# Reading an antibody interface on a Termititenax helix-turn-helix protein

The target is a helix-turn-helix domain containing protein from Termititenax, possibly just one domain of it.

Target sequence: MSDSQELQELCAILAKCCPKLSGEFLRAILTPNELRELCQRWRIIKMLAAGKAQREIAQTLKTSLCKITRGSRELQKKNSPLLQALQIRKQLRSQ

Starting antibody Fv: VH: QVQLRESGPGLVKPSQTLSLTCTVSGDSVTSSNVNWNWIRQRPGRGLEWIGYIYSNGVTYYNPSLRSRIAISLETAKNQLSLRLSSVSAADTAIYYCARAGLPNPSSRFLLALIFWGQGTLVTVSS VL: DIQMTQSPSSLSASVGDRVTITCRASHNVYTLLNWYQQKPGKAPKLLIYAADNLHSGVPSRFSGSGSRTDFTLTISSLQPEDFAAYYCQQDLLDYYTFGQGTRLEIK

Predicted structure:
Amino acid sequence: MSDSQELQELCAILAKCCPKLSGEFLRAILTPNELRELCQRWRIIKMLAAGKAQREIAQTLKTSLCKITRGSRELQKKNSPLLQALQIRKQLRSQ
Amino acid sequence: QVQLRESGPGLVKPSQTLSLTCTVSGDSVTSSNVNWNWIRQRPGRGLEWIGYIYSNGVTYYNPSLRSRIAISLETAKNQLSLRLSSVSAADTAIYYCARAGLPNPSSRFLLALIFWGQGTLVTVSS
Amino acid sequence: DIQMTQSPSSLSASVGDRVTITCRASHNVYTLLNWYQQKPGKAPKLLIYAADNLHSGVPSRFSGSGSRTDFTLTISSLQPEDFAAYYCQQDLLDYYTFGQGTRLEIK
């Protein structure tokens, strides 16, 4: 079974999960380091969307420019799923 | 067919609070995946976004006006409201309400200002 | 705070001309830029969303392009009904920002 097929199955399962179960699932299947990297990639995306300079992001998050450049490239893609996620986030946040 | 219509006083005195109501028909202000906006336009000038509100009450305001703005929903009346405090002549404008929604129902990520009211002129004068 | 600057502020063109209006963002807005048309005495109308997607019902002579900070609205063959003001608008941040507008006059 290809990685694409495995990912499709995992996404189908997560789509049926509430936020609590989704968090428990991710903590169970990922190592602490992998989870930390996942969260860091999301922090990078949020800071890029806020207009922060890449050097400021690298210093604040103690992360490489390579990871930040990757985040920016993914946000640039046509119909970027990360841009959609950022729009969804606007509705979830309290002011 | 979503329709929006602004209403309120056409004349407001300086230092008072401008109050406008937007009545929505053909849709509910509680609809998901939309936000409800106020935009204004000074005579002969460009568009200026004032703020928007989601159905769950989360608001976002233009930073330059934020201290004077209050946007709220009146769910029972299916209405959006704007209060702008401490007005001056600089607040004389046509005020629009507008609904930002999905331009393409198959795309789940971008909102755009699709439905607009006709606009209402508010003059701030002694 | 993000600035959206349109060029030109106004222009005149003849029916049939190709018209180009630009919008520059002070920050990278990726593809989150919309274009609106406003005819005199009327509310604005959506033309283009997400930089290059034509809204339903908008004539195919309208197109959008660009990403990051530089965006273009093009009218390939100007028609008399295209006399209007045109606005870009960013949707990346927690607030919307409009460009100052471009007034298009038809000769």
């Amino acid at each position: 079974m290809s990685d694409s097929q495995e990912l499709q199955e995992l996404c189908a399962i997560l789509a049926k999960c509430c936020p609590k179960l989704s968090g428990e699932f991710l903590r169970a299947i990922l190592t602490p380091n992998e989870l930390r990297e996942l969260c860091q990639r999301w922090r990078i995306i949020k800071m890029l969307a806020a207009g922060k300079a890449q050097r400021e992001i690298a210093q604040t998050l103690k992360t490489s420019l390579c990871k930040i450049t990757r985040g920016s490239r993914e946000l640039q893609k046509k119909n970027s799923p990360l841009l959609q996620a950022l729009q969804i986030r606007k509705q979830l946040r309290s002011q | 067919q979503v329709q929006l219509r602004e209403s309120g006083p056409g004349l407001v005195k300086p230092s008072q609070t401008l109050s406008l109501t937007c009545t929505v028909s053909g849709d509910s202000v509680t609809s998901s995946n939309v936000n409800w906006n106020w935009i204004r336009q000074r005579p002969g000038r460009g568009l200026e976004w004032i703020g928007y509100i989601y159905s769950n009450g989360v608001t976002y305001y233009n930073p330059s006006l934020r201290s004077r703005i209050a946007i709220s929903l009146e769910t029972a009346k299916n209405q959006l409201s704007l209060r702008l405090s401490s007005v001056s002549a600089a607040d004389t404008a046509i005020y629009y309400c507008a609904r930002a929604g999905l331009p393409n129902p198959s795309s789940r990520f971008l909102l755009a200002l699709i439905f607009w009211g006709q606009g209402t002129l508010v003059t701030v004068s002694s | 705070d993000i600035q959206m600057t349109q060029s030109p502020s106004s222009l005149s063109a003849s029916v049939g001309d190709r018209v180009t209006i630009t919008c520059r963002a002070s920050h990278n807005v990726y593809t989150l830029l919309n274009w609106y048309q406003q005819k005199p005495g009327k509310a604005p109308k959506l033309l283009i969303y997400a930089a290059d997607n034509l809204h339903s019902g908008v004539p195919s002579r309208f197109s959008g392009s660009g990403s990051r900070t530089d965006f273009t609205l093009t009218i390939s063959s100007l028609q008399p009904e295209d006399f209007a003001a045109y606005y870009c608008q960013q949707d990346l941040l927690d607030y919307y920002t409009f460009g100052q507008g471009t007034r298009l006059e038809i000769k």

The site is largely helical, taking in A49, A50 and residues from L75 to Q95. Target residues carry no prefix, while H: and L: mark the binder's heavy and light chains, each numbered sequentially. Every structure and binding outcome here comes from computation, with nothing measured. Each mutant is built from, and compared with, the incumbent, the best design so far.

## L:D52G/L:L92P

What do glycine in CDR-L2 and proline in CDR-L3 do?

Prediction: The mutant greatly underperforms in silico, with no reliable pose. L:D52 originally pairs with K78, and L:L92 rests against A49. Lost charge or an altered backbone could be responsible.

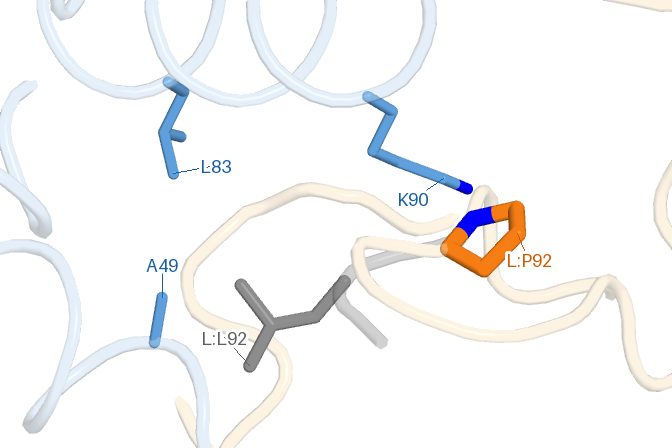
L:L92P near A49, L83 and K90, with the old side chain gray, the new one orange and target residues blue. These views use one predicted model apiece and draw its polar contacts as dashes; the text follows the consensus of the predictions, so the two can differ.

## H:V34T

What follows from a hydroxyl in CDR-H1?

Prediction: It is inferior by the score. Neither residue steadily touches the target, so the effect seems indirect: H:N56 and H:Y60 lose hydrogen bonds to the target backbone, despite new packing nearby.

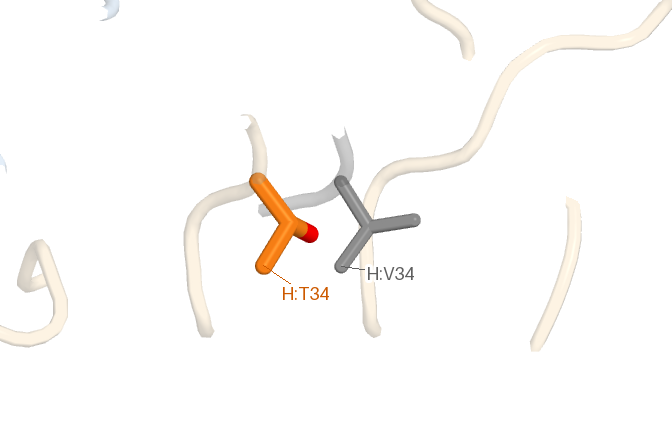
H:V34T, with no target residue close enough to draw.

## H:L110F/L:L92I

How do these hydrophobic exchanges in the CDR3 loops fare?

Prediction: They outperform in silico, making a new incumbent. H:L110 has no steady partner, whereas phenylalanine lies against N79 and Q84, plausibly because a flat ring suits their amides. L:I92 keeps the A49 contact.

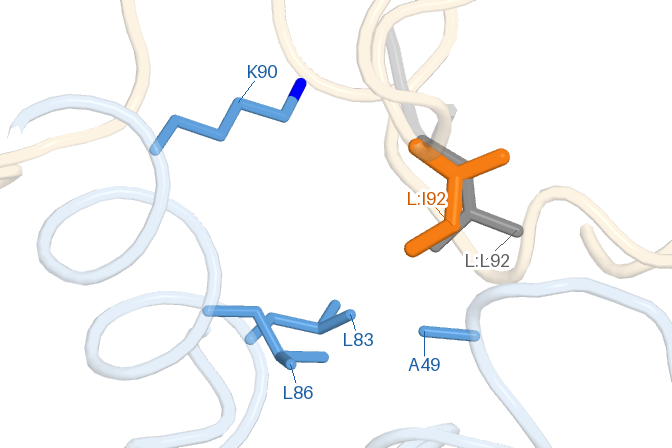
L:L92I beside A49, L83, L86 and K90.

## H:N56Y/L:Y30T

What if CDR-H2 gains a tyrosine and CDR-L1 gives one up?

Prediction: The pair should severely destabilize the complex, and no dependable pose emerges. In the incumbent, H:N56 bonds to the Q91 backbone and L:Y30 covers L75, Q76 and L83. Either loss could matter.

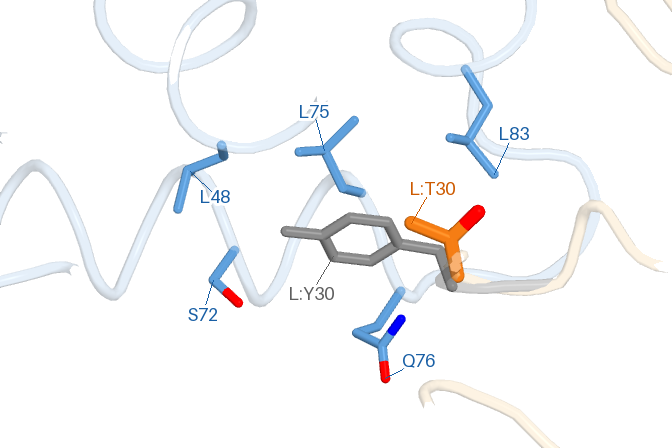
L:Y30T laid onto the earlier pose, near L75, Q76 and L83.

## H:V58A/L:I92L/L:D94Y

What comes of trimming CDR-H2 while adding a ring to CDR-L3?

Prediction: The score is about level, so the incumbent stays. Where aspartate only grazes K90, L:Y94 packs against K90 and R93 and hydrogen-bonds to R89. L:L92 retains A49, but H:A58 loosens from R93 and L:L93 leaves A50. Gains and losses may cancel.

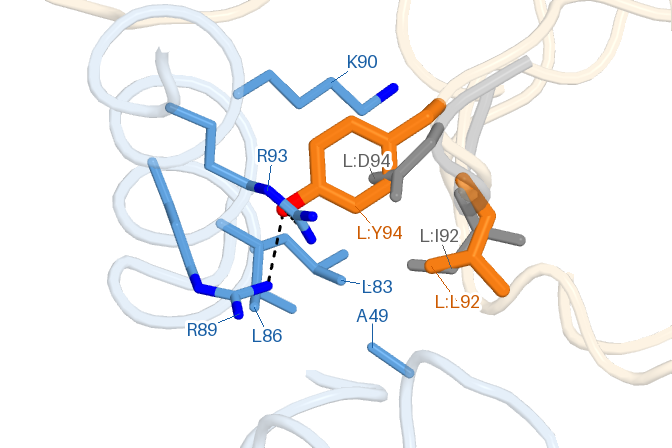
L:D94Y/L:I92L near A49, R89, K90 and R93.

## H:F109L

How does leucine compare with this CDR-H3 ring?

Prediction: It underperforms in silico. Phenylalanine contacts Q84 and I88, while leucine contacts N79 and Q84. Giving up hydrophobic I88 for a polar neighbor is the likely cost.

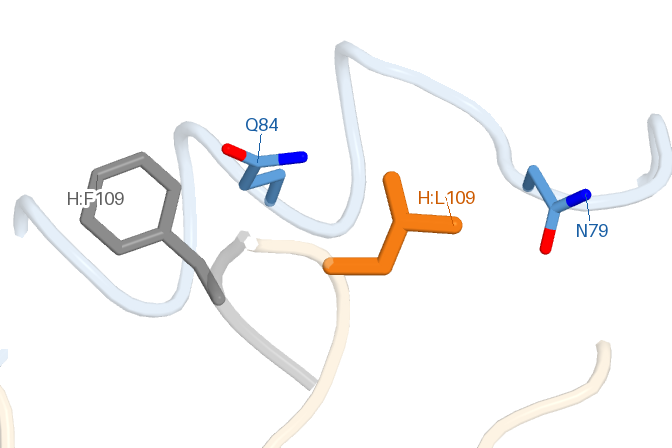
H:F109L near N79 and Q84, with the old binder laid onto the new pose.

## H:N56R/L:Y30Q/L:L93Q

What do longer polar side chains bring?

Prediction: The mutant is far inferior by the score. H:R56 trades the Q91 backbone bond for packing on Q95. L:Q30 keeps L75 and L83 but misses Q76, and L:Q93 exchanges A50 packing for a bond to A49's backbone. Polar groups may suit these greasy patches poorly.

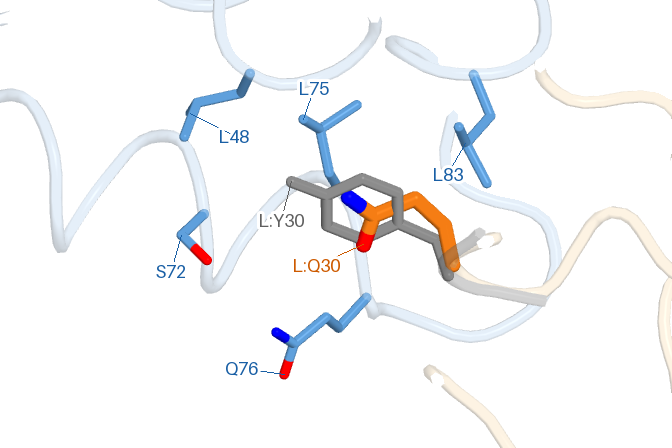
L:Y30Q beside L75, Q76 and L83.

## H:F109Y

What does a hydroxyl on this ring do?

Prediction: It should stabilize the complex, and is carried forward. Tyrosine retains Q84 and I88 and adds Q87, while the backbones of H:Y109 and H:L111 bond to Q84 and Q87 respectively. Since those new bonds use the main chain, the benefit may come from reseating the loop.

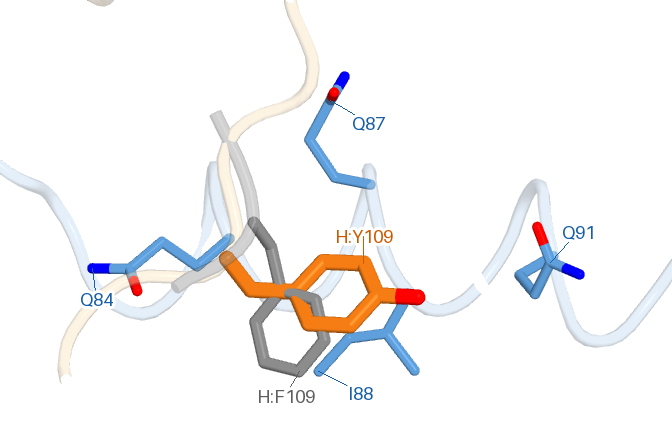
H:F109Y among Q84, Q87, I88 and Q91.

## H:Y60W/H:R108N/L:Y30M

How does resizing side chains across three loops turn out?

Prediction: The combination underperforms in silico. H:W60 loses tyrosine's faint touch on R93, and H:N108 only brushes N79, which arginine packs against. L:M30 holds L75 and L83 but swaps Q76 for L48. Reduced coverage of N79 and Q76 may contribute.

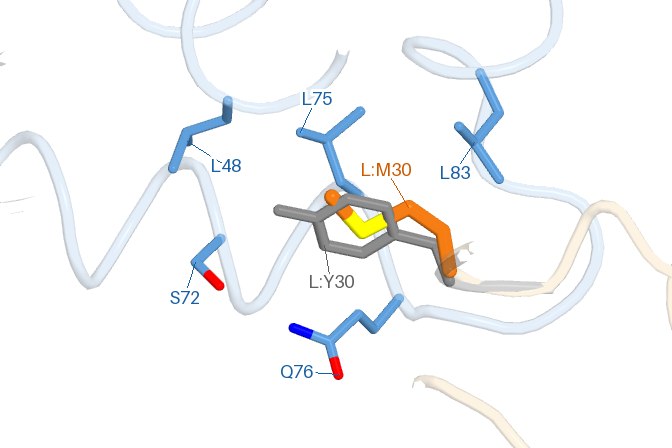
L:Y30M near L48, L75, Q76 and L83.

## H:Y54E/H:N56L/L:L32V

What happens with an acid in CDR-H2 and two aliphatic changes?

Prediction: A large destabilization of the complex is expected. H:Y54 lies against K90 and Q91, but glutamate merely skims K90 and R93, forming no salt bridge. H:L56 still grazes R93 and L:V32 still meets L83, leaving the lost ring as the main suspect.

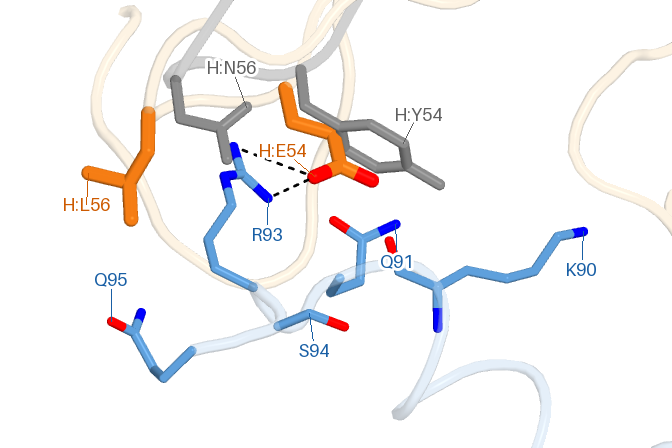
H:Y54E/H:N56L near K90, Q91 and R93.

## L:Y30S

What does serine alone do here?

Prediction: It is greatly inferior by the score, and the pose becomes uncertain. Serine keeps a hydroxyl but presumably cannot span L75, Q76 and L83. This lone change points to tyrosine's bulk as an anchor.

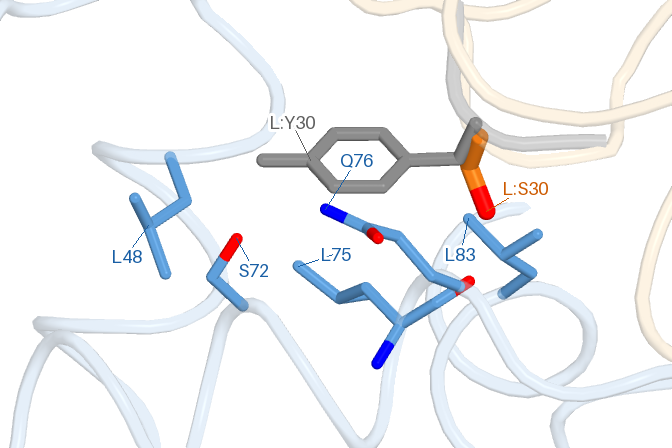
L:Y30S laid onto the earlier pose, near L75, Q76 and L83.

## H:V34T/L:I92L/L:L93F

How does the CDR-H1 threonine behave alongside changes in CDR-L3?

Prediction: This mutant outperforms in silico and becomes the incumbent. H:T34 bonds through its backbone to Q91, which valine only brushes. L:L92 keeps A49 and adds a backbone bond to K90, L:F93 preserves leucine's A50 and K90 contacts, and H:Y54 leaves K90 and Q91. H:V34T alone underperformed earlier, so context seems to matter, and no single change earns the credit.

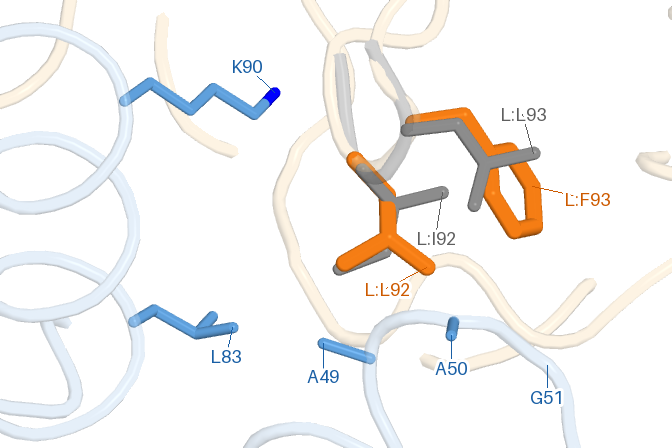
L:L93F/L:I92L beside A49, A50 and K90.

## L:D52W

What if tryptophan faces K78?

Prediction: The mutant roughly ties in silico and is not kept. Packing against the lysine replaces the salt bridge, and L:S67 gains a bond to Q76's backbone. These apparently offset the lost charge.

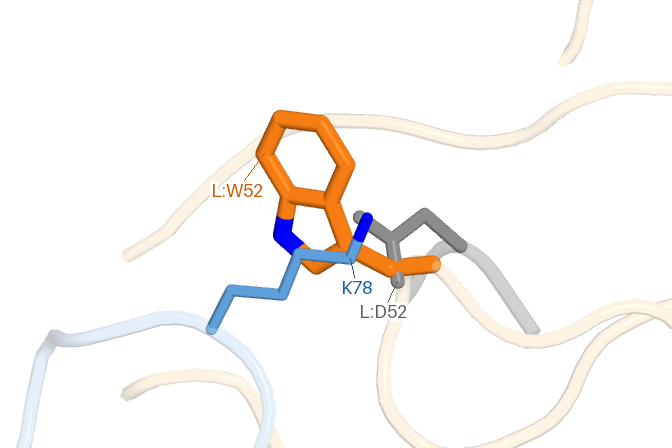
L:D52W beside K78.

## H:N33D/L:D52W/L:Y96E

And if two acids accompany that tryptophan?

Prediction: Modelled stability hardly moves, and the incumbent remains. L:W52 again packs against K78. H:D33 keeps its backbone bond to Q91, and neither residue at L:96 steadily touches the target, so the new charges seem to find no partner.

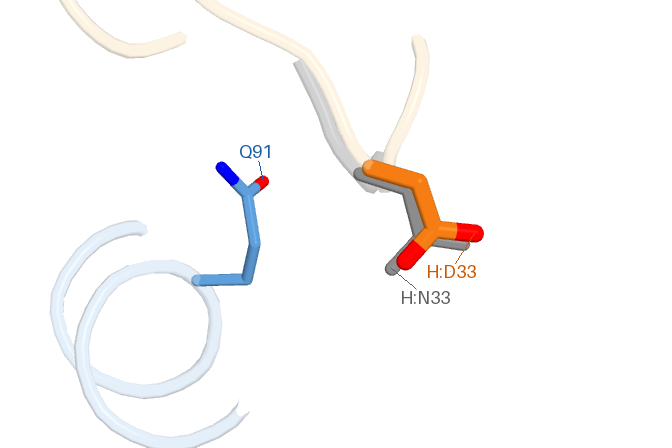
H:N33D beside Q91.

## H:S55T/H:F110Y/L:T31P

What do an extra methyl, a hydroxyl and a proline do together?

Prediction: They underperform badly in silico. H:Y110 bonds to the N79 and S80 backbones but leaves Q84, L:P31 settles against L83, and H:55 moves its light touch from S94 to Q91. The pose shifts and H:N33 and H:T34 lose their Q91 bonds, perhaps outweighing the gains.

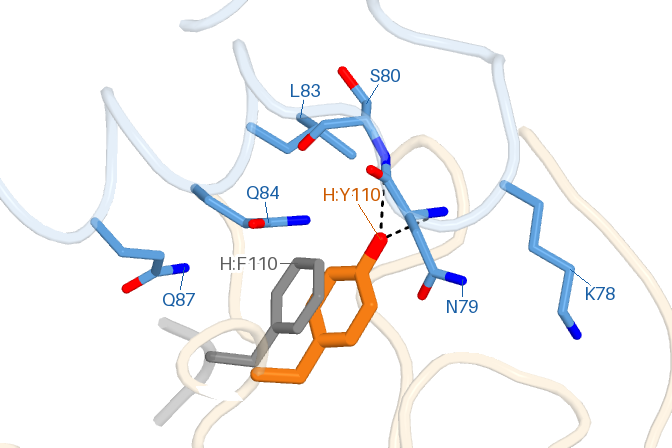
H:F110Y near N79, S80 and Q84.

## H:R108K/L:Y30L/L:N53Q

How do changes that preserve charge, hydrophobicity and an amide fare?

Prediction: The complex is expected to be much less stable, with no credible pose. In the incumbent, H:R108 packs against N79 and L:N53 hydrogen-bonds to it. Both are altered along with the L:Y30 anchor, so the blame cannot be divided.

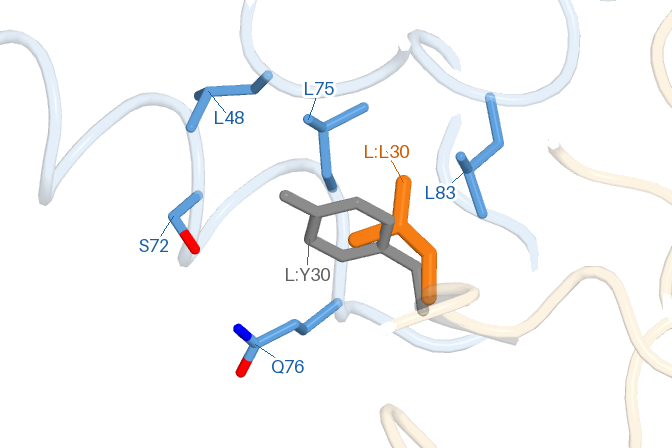
L:Y30L laid onto the earlier pose, near L75, Q76 and L83.

## H:F110L

What does returning to leucine do?

Prediction: The reversion is far inferior by the score. Packing on N79 and Q84 disappears, as do H:R108's contact with N79 and the CDR-H1 bonds to Q91. The ring appears to support the interface well beyond its own neighbors.

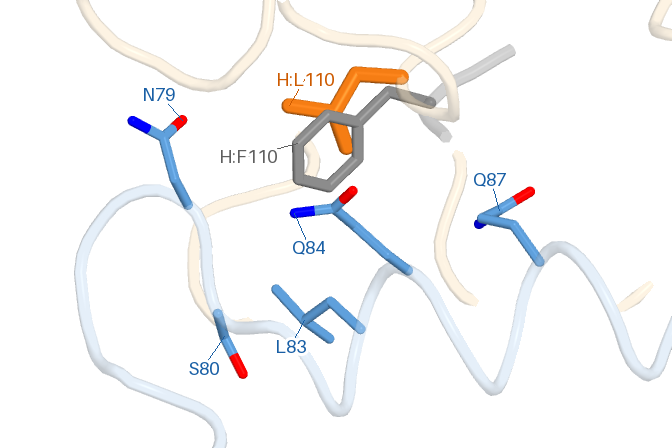
H:F110L near N79 and Q84.

## H:N56E/H:F110Y/L:F93N

What follows when all three positions become more polar?

Prediction: The mutant underperforms in silico. H:Y110 hydrogen-bonds to N79 and keeps Q84, but H:E56 loses asparagine's bond to the S94 backbone, and L:N93 gives up A50. Those losses plausibly dominate.

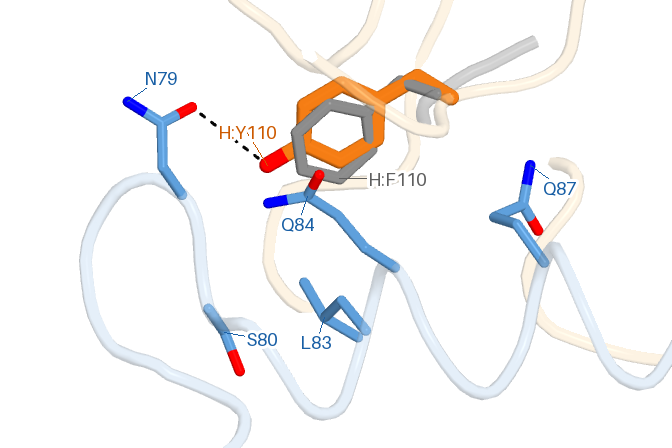
H:F110Y beside N79 and Q84.

## What this target wants

The best design carries H:V34T/H:F109Y/H:L110F/L:L93F, with L:92 back at leucine. It far outperforms the start in silico, and its interface is confidently modelled.

Final sequence: VH: QVQLRESGPGLVKPSQTLSLTCTVSGDSVTSSNTNWNWIRQRPGRGLEWIGYIYSNGVTYYNPSLRSRIAISLETAKNQLSLRLSSVSAADTAIYYCARAGLPNPSSRYFLALIFWGQGTLVTVSS VL: DIQMTQSPSSLSASVGDRVTITCRASHNVYTLLNWYQQKPGKAPKLLIYAADNLHSGVPSRFSGSGSRTDFTLTISSLQPEDFAAYYCQQDLFDYYTFGQGTRLEIK

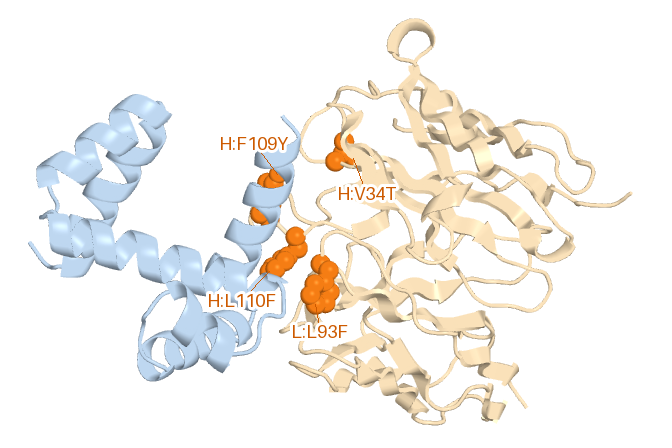
The final complex, with the target pale blue, the binder pale orange and side chains differing from the start as orange spheres.

The predictions favor three rings, each supported by a lone change: L:Y30 across L75, Q76 and L83; H:Y109 along Q84, Q87, I88 and Q91; and H:F110 against N79 and Q84. More tentatively, they favor hydrophobic L:92 and L:93 over A49 and A50.

Around these, the modelled interface uses backbone bonds from CDR-L3 to K90 and from CDR-H1 to Q91, plus a salt bridge between L:D91 and K90. The acids at L:52 and L:94 appear replaceable by aromatics, the latter tested only in combination.

The predictions argue against serine at L:30 and leucine at H:109 or H:110. Every other replacement of L:Y30, both prolines, H:Y54E, H:F110Y and all changes to H:N56 or H:R108 also appear only in underperforming mutants, though always with other changes that may share the blame.